# Mutating a minibinder against antitermination protein Q

A surface that mixes greasy side chains with charges of both signs poses a chemical problem: a binder must cover the first without stranding the second away from water. Here that surface belongs to phage antitermination protein Q from Hahella, and the binder has 64 residues. All structures and binding outcomes are computational estimates, and none has been measured.

Target sequence: MTDSILLDVTRDWLVRYGRWVRAGGVLPRFERVETCLDDYDGSELLTDDQALIVDKALALLSRVQPFEGKAIKWAYIDRREIRVIARDLGRSYGAARELLRMGECIMSGLLQPHLPTHLLVDRVRNGR

Starting binder: MDKEIIKELKENPDIFSEVEQVMYAKYLKEKGMEKELKELLEISEKNKLSVYFIKWIRKVIEEP

Predicted complex (target, then binder):
């Protein structure tokens, strides 16, 4: 069962993934945008390996649940507000919010093996 | 080989993630395959990728 910690970590990775994309992280490291004020508001970028993990999960989400995939990409990469996403999909605000919530839940399941939630569990065990 | 990948992307865009499509654009640019690179941009626009991925593909095309 996904708990609130897993969902919170998932949302954090999605935010940082969006920053990675907007900063040009897909380009060679030395060609990346040095600073984008909205993109570097104090949060750390994902590593290239972490970003590729998110990218693969988003591709899978988009294949099986295309509206949820689109909502996630627009919300976290393009930073569209839910009202804009709803308009662009031709859906109600409530329907767009549900698409986004379902996309986040599915992403938490897809990302779980790669997220540091085992580090949260491992905090108790690390005392060995 | 690269013509076959572009053909497959037209038929099944899910073979590459959006990041992989930008990486492929850079590969095509390095190989001087400008026709295939422009076709990749058309595919990305048809599939309504994130505006930032389309921006990065366009940036690859515009580099000397």

Each mutant is built from, and compared with, the best design so far, called the reference. Mutations are always in the binder.

## E20R/K26I

Q: Does E20R/K26I make this a weaker binder?

A: No, predicted binding is about unchanged. Binder position 20, in helix 2, trades a salt bridge with target K56 for a graze of target D55. Position 26 shifts its packing from target P28 to L27. The starting design remains the reference.

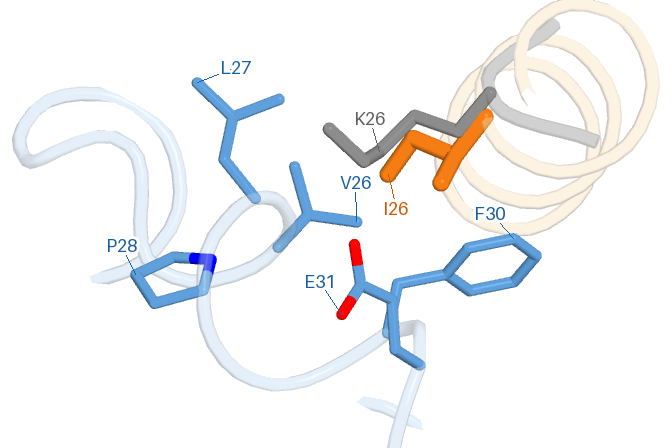
K26I near target V26, L27 and P28, with the old side chain gray, the new one orange and target residues blue. In every panel, a dashed line is a polar contact in that particular model; some don't hold up in repeat predictions, and the text doesn't count them.

## E20Q

Q: Could you check whether E20Q gives the target a stronger partner?

A: The prediction is an equivalent one, so the reference stays. Neutral glutamine loses the bridge to target K56, while binder S17 gains packing on target D55. That bridge seems dispensable.

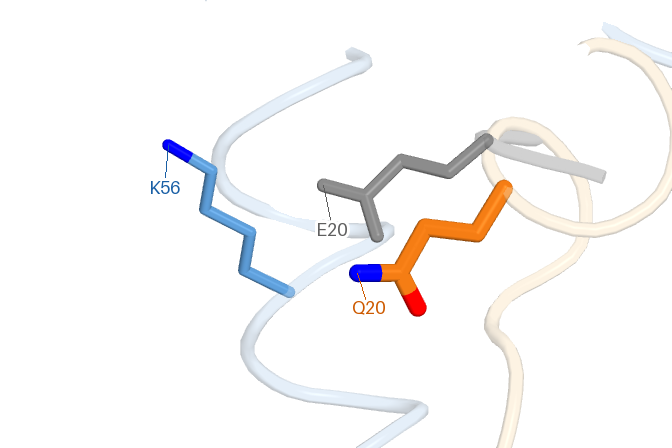
E20Q beside target K56.

## E20Y/V22D

Q: Would E20Y/V22D be a step backward?

A: Yes, predicted binding worsens, and no reliable placement emerges. The pair removes the bridge to target K56 and puts a charge where binder V22 rested on target V26. Burying aspartate could be costly, but the two effects cannot be separated.

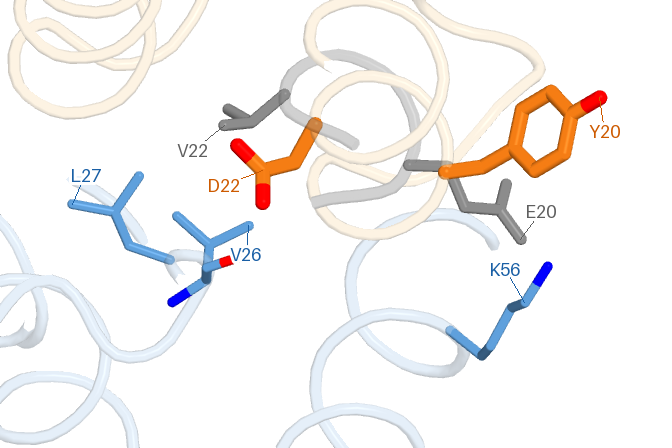
E20Y/V22D laid onto the earlier pose, with target V26, L27 and K56.

## M23F

Q: Is M23F something I'd regret ordering?

A: Not really; modelled binding holds level. In helix 2, phenylalanine packs against target V26, which methionine only brushed. The extra contact earns no clear gain and is not kept.

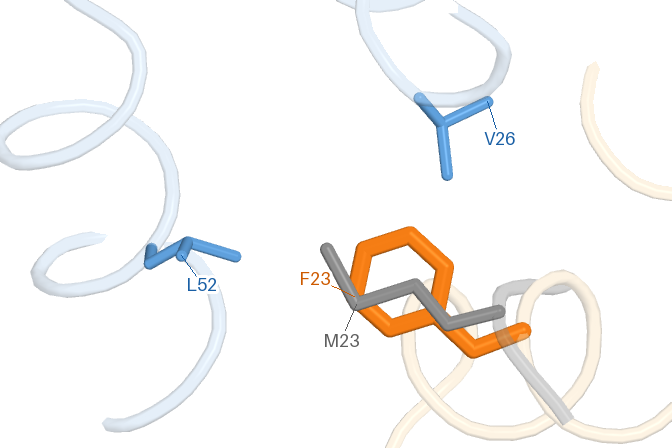
M23F with target V26 and L52.

## F53P

Q: I'm planning to introduce F53P. What happens to binding?

A: It is expected to stay put, as does the reference. Helix 4 loses its phenylalanine contact with target V21, and binder S50 loses its hydrogen bond to target D78. New contacts, including binder I15 and E20 with target R63, may compensate.

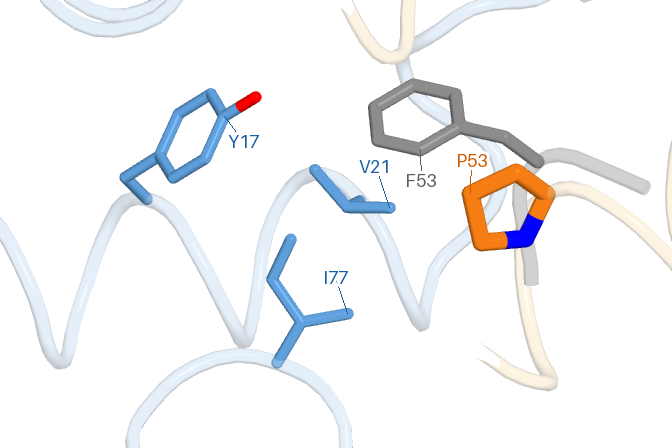
F53P with target Y17, V21 and I77.

## W56M

Q: Does W56M weaken the binder?

A: Yes, it is predicted to be weaker, with no dependable docking. The helix 4 tryptophan lay across target G24, V26 and L27 and hydrogen-bonded to the backbone of target V21. Slender methionine probably cannot replace that broad ring.

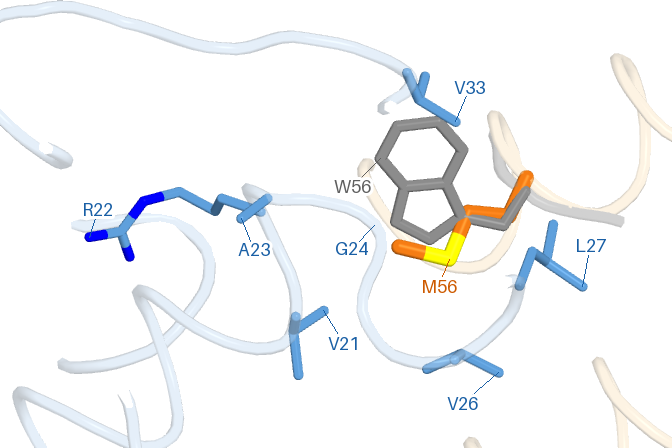
W56M with target V21, G24, V26 and L27.

## E18P

Q: Could you check whether E18P makes a stronger partner than the reference?

A: Yes, a stronger one in the prediction. Glutamate's salt bridge with target K73 gives way to light proline contacts with target Y17, D55, L58 and I77. Binder S17 now packs on target A59, E20 pairs with target R63, and N47 makes a backbone hydrogen bond with target K70. Binder F53 and W56 lose their links to target V21.

Proline often suits the start of a helix, so it may brace helix 2 and reseat the interface. E18P joins the reference.

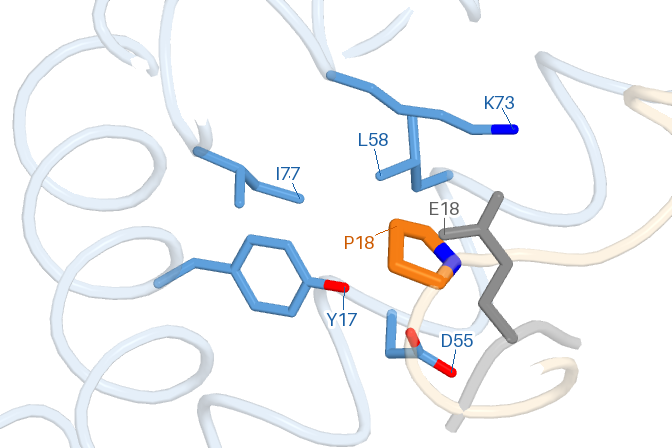
E18P among target Y17, D55, L58, K73 and I77.

## S50N

Q: Would S50N set this binder back?

A: Yes, computed binding worsens and the placement becomes uncertain. This loop serine hydrogen-bonds to target D78. Asparagine can also donate hydrogen bonds, so its larger size or different geometry may be the trouble.

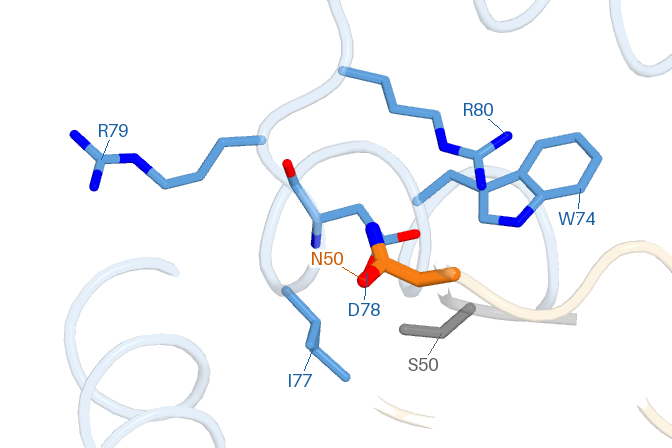
S50N laid onto the earlier pose, with target W74, I77 and D78.

## E20Y

Q: Would I regret ordering E20Y?

A: Probably; predicted binding gets worse. Tyrosine gives up the salt bridge to target R63 and merely skims target D55. Position 20 tolerated losing its charge earlier, so either the new pairing matters more or the bulky ring fits poorly.

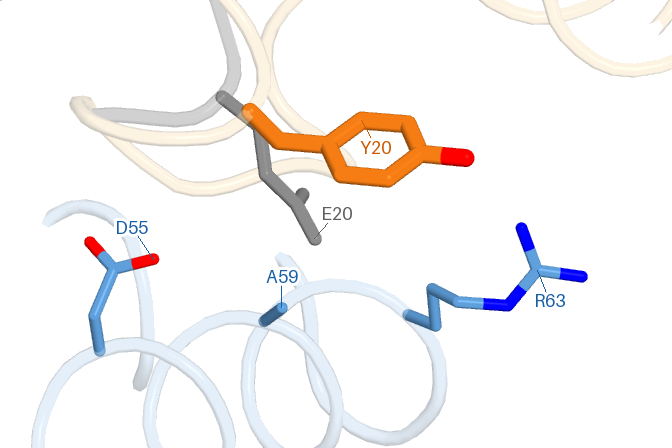
E20Y with target D55, A59 and R63.

## V51M

Q: What happens to binding if I introduce V51M?

A: It stays put in the model, and the reference is retained. This helix 4 position loses its backbone hydrogen bond with target D78. Binder Y52 gains packing there and W56 regains its bond to target V21, perhaps evening things out.

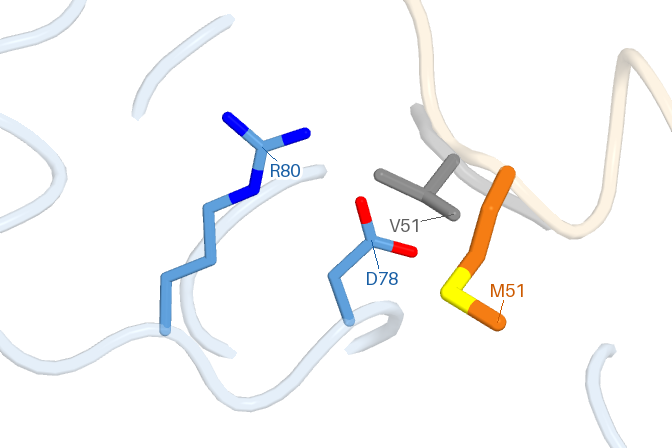
V51M with target D78 and R80.

## I15V

Q: Does I15V make the binder weaker?

A: No, predicted binding is much the same. Both loop side chains only graze target A59 and R63, which may be why trimming a carbon matters little. The reference keeps isoleucine.

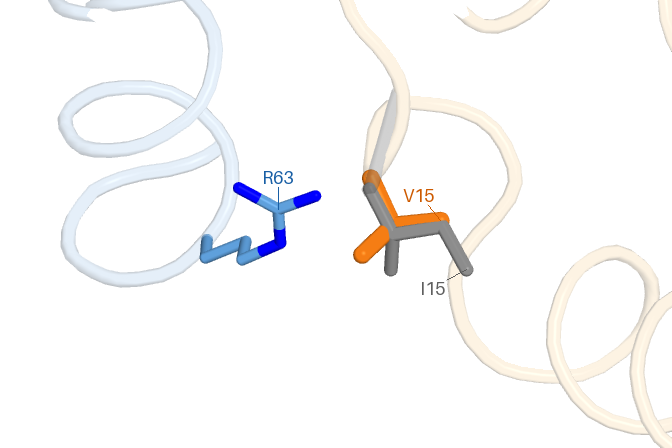
I15V beside target R63.

## D14Y/Y52T

Q: Could you check whether D14Y/Y52T yields a stronger partner?

A: No, a weaker one is predicted. In the binder loop, tyrosine still packs on target K70 but loses aspartate's salt bridges to target K70 and K73. In helix 4, threonine loses the ring's packing on target R22. Either loss could be responsible.

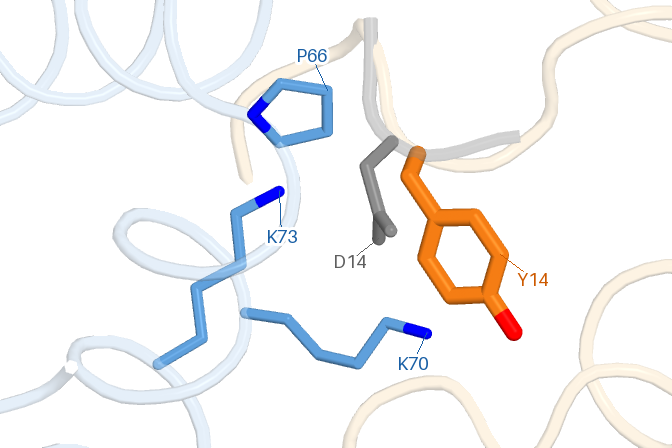
D14Y with target P66, K70 and K73.

## N47L

Q: Would N47L be a step backward?

A: No, it is a large predicted step forward, and the mutant becomes the reference. This helix 3 position keeps its backbone hydrogen bond with target K70, and binder K26 gains packing on target P28. Those contacts do not explain so large a gain. Leucine favors helices more than asparagine does and might steady the binder.

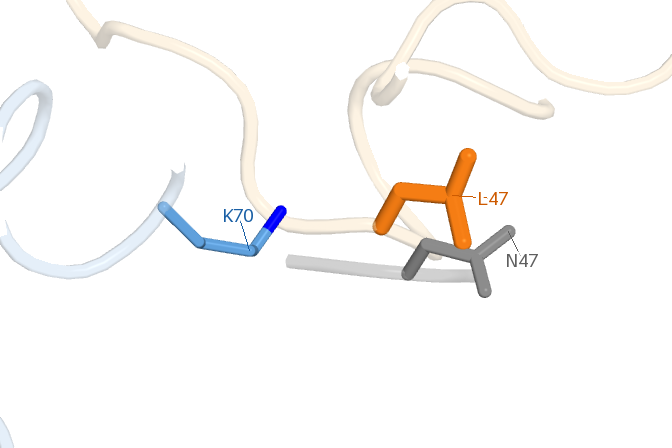
N47L beside target K70.

## F16M/S50Q

Q: Is F16M/S50Q an order I'd regret?

A: Probably; predicted binding gets far worse, with no trustworthy arrangement. Binder F16 packed on target R63 and made a backbone hydrogen bond with target K73, while S50 bonded to target D78. The result echoes S50N, but losing the ring may also contribute.

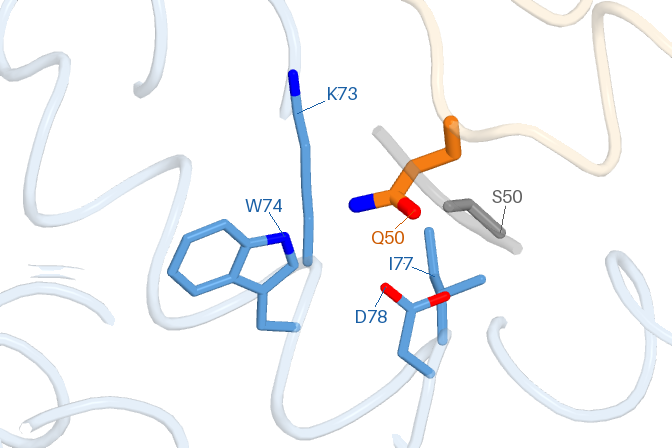
S50Q with target K73, W74, I77 and D78.

## K26S

Q: I'm planning on K26S. How does binding respond?

A: It decreases in the prediction. Lysine packed on target P28, which short serine hardly reaches, and binder E63 comes near the like-charged target E31. Since isoleucine was tolerated here alongside E20R, nonpolar bulk may matter more than charge.

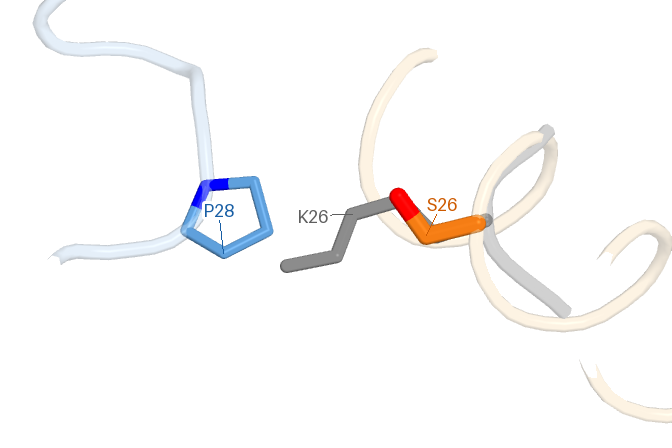
K26S beside target P28.

## I15Q

Q: Does I15Q make this a weaker binder?

A: Yes, weaker in the model. Glutamine exchanges light contacts with target A59, S62 and R63 for packing on target P66, while binder L47 loses its backbone bond with target K70. Binder W56 gains contacts, so the cause is unclear. The reference is unchanged.

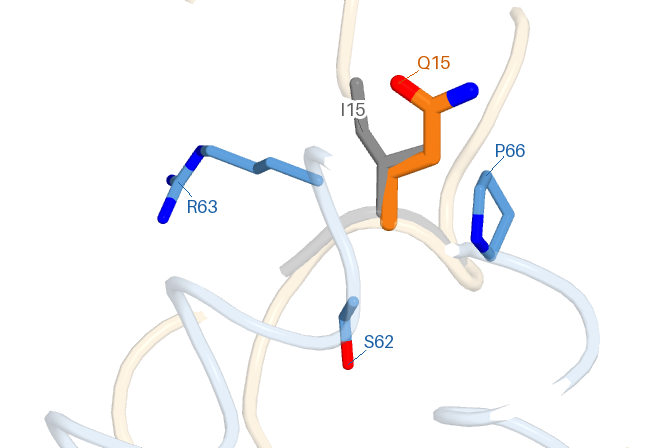
I15Q with target S62, R63 and P66.

## I15Q/V51K

Q: Could you check whether I15Q/V51K gives the target a stronger partner?

A: Yes, a stronger partner is predicted, and both mutations enter the reference. Binder Q15 again packs on target P66, and L47 again loses its bond with target K70. K51 gives up valine's backbone bond and only brushes target D78.

Because I15Q alone was worse, V51K makes the difference in this background, though it is untested by itself. Attraction to the acidic target D78 is plausible, but no salt bridge appears.

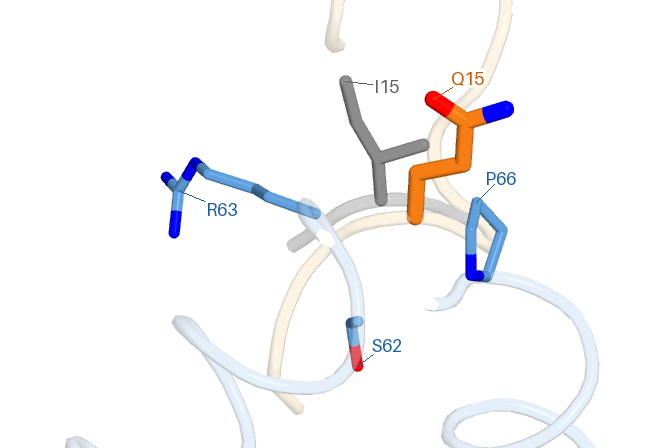
I15Q with target S62, R63 and P66.

## L49Y

Q: Would L49Y be a step backward?

A: Yes, predicted binding worsens sharply. The loop leucine only grazed target D78, and tyrosine instead skims target K70, W74 and R80. Binder Q15 shifts from target P66 to R63. The ring may disturb the loop's fit, although these light contacts hardly explain the size of the drop.

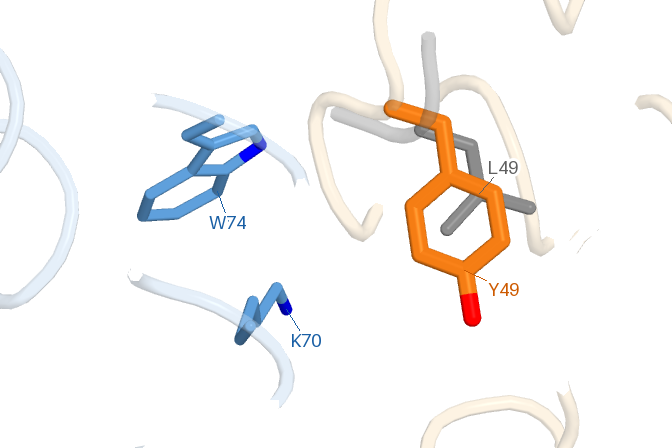
L49Y with target K70 and W74.

## The resulting design

The best design carries I15Q/E18P/N47L/V51K. It is predicted to bind far better than the start, with a confidently modelled interface.

Final binder: MDKEIIKELKENPDQFSPVEQVMYAKYLKEKGMEKELKELLEISEKLKLSKYFIKWIRKVIEEP

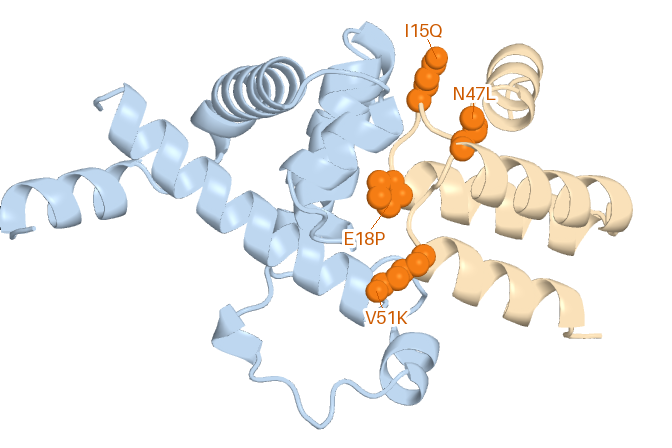
The final complex, with the target pale blue, the binder pale orange and the changed side chains as orange spheres.

## What this target wants

The predictions favor nonpolar cover for target W20, V21, V26 and L27, supplied by binder P18, V19, V22 and W56. Binder F16 and Y52 lay aromatic rings against target R63 and R22, and Q15 rests on target P66.

Complementary charges accompany this packing: binder D14 meets target K70, E20 meets target R63, K26 meets target E31, and K48 meets target D88. Small hydroxyl side chains at binder 17 and 50 hydrogen-bond to target D55 and D78.

The models also favor proline at binder 18, leucine at 47, and lysine at 51 alongside Q15, although none makes extensive side-chain contact with the target. They disfavor replacing W56 with methionine, shortening K26 to serine, enlarging S50, and placing tyrosine at 20 or 49. Changes at binder 14, 16, 22 and 52 lost ground only in double mutants, so their individual importance remains uncertain.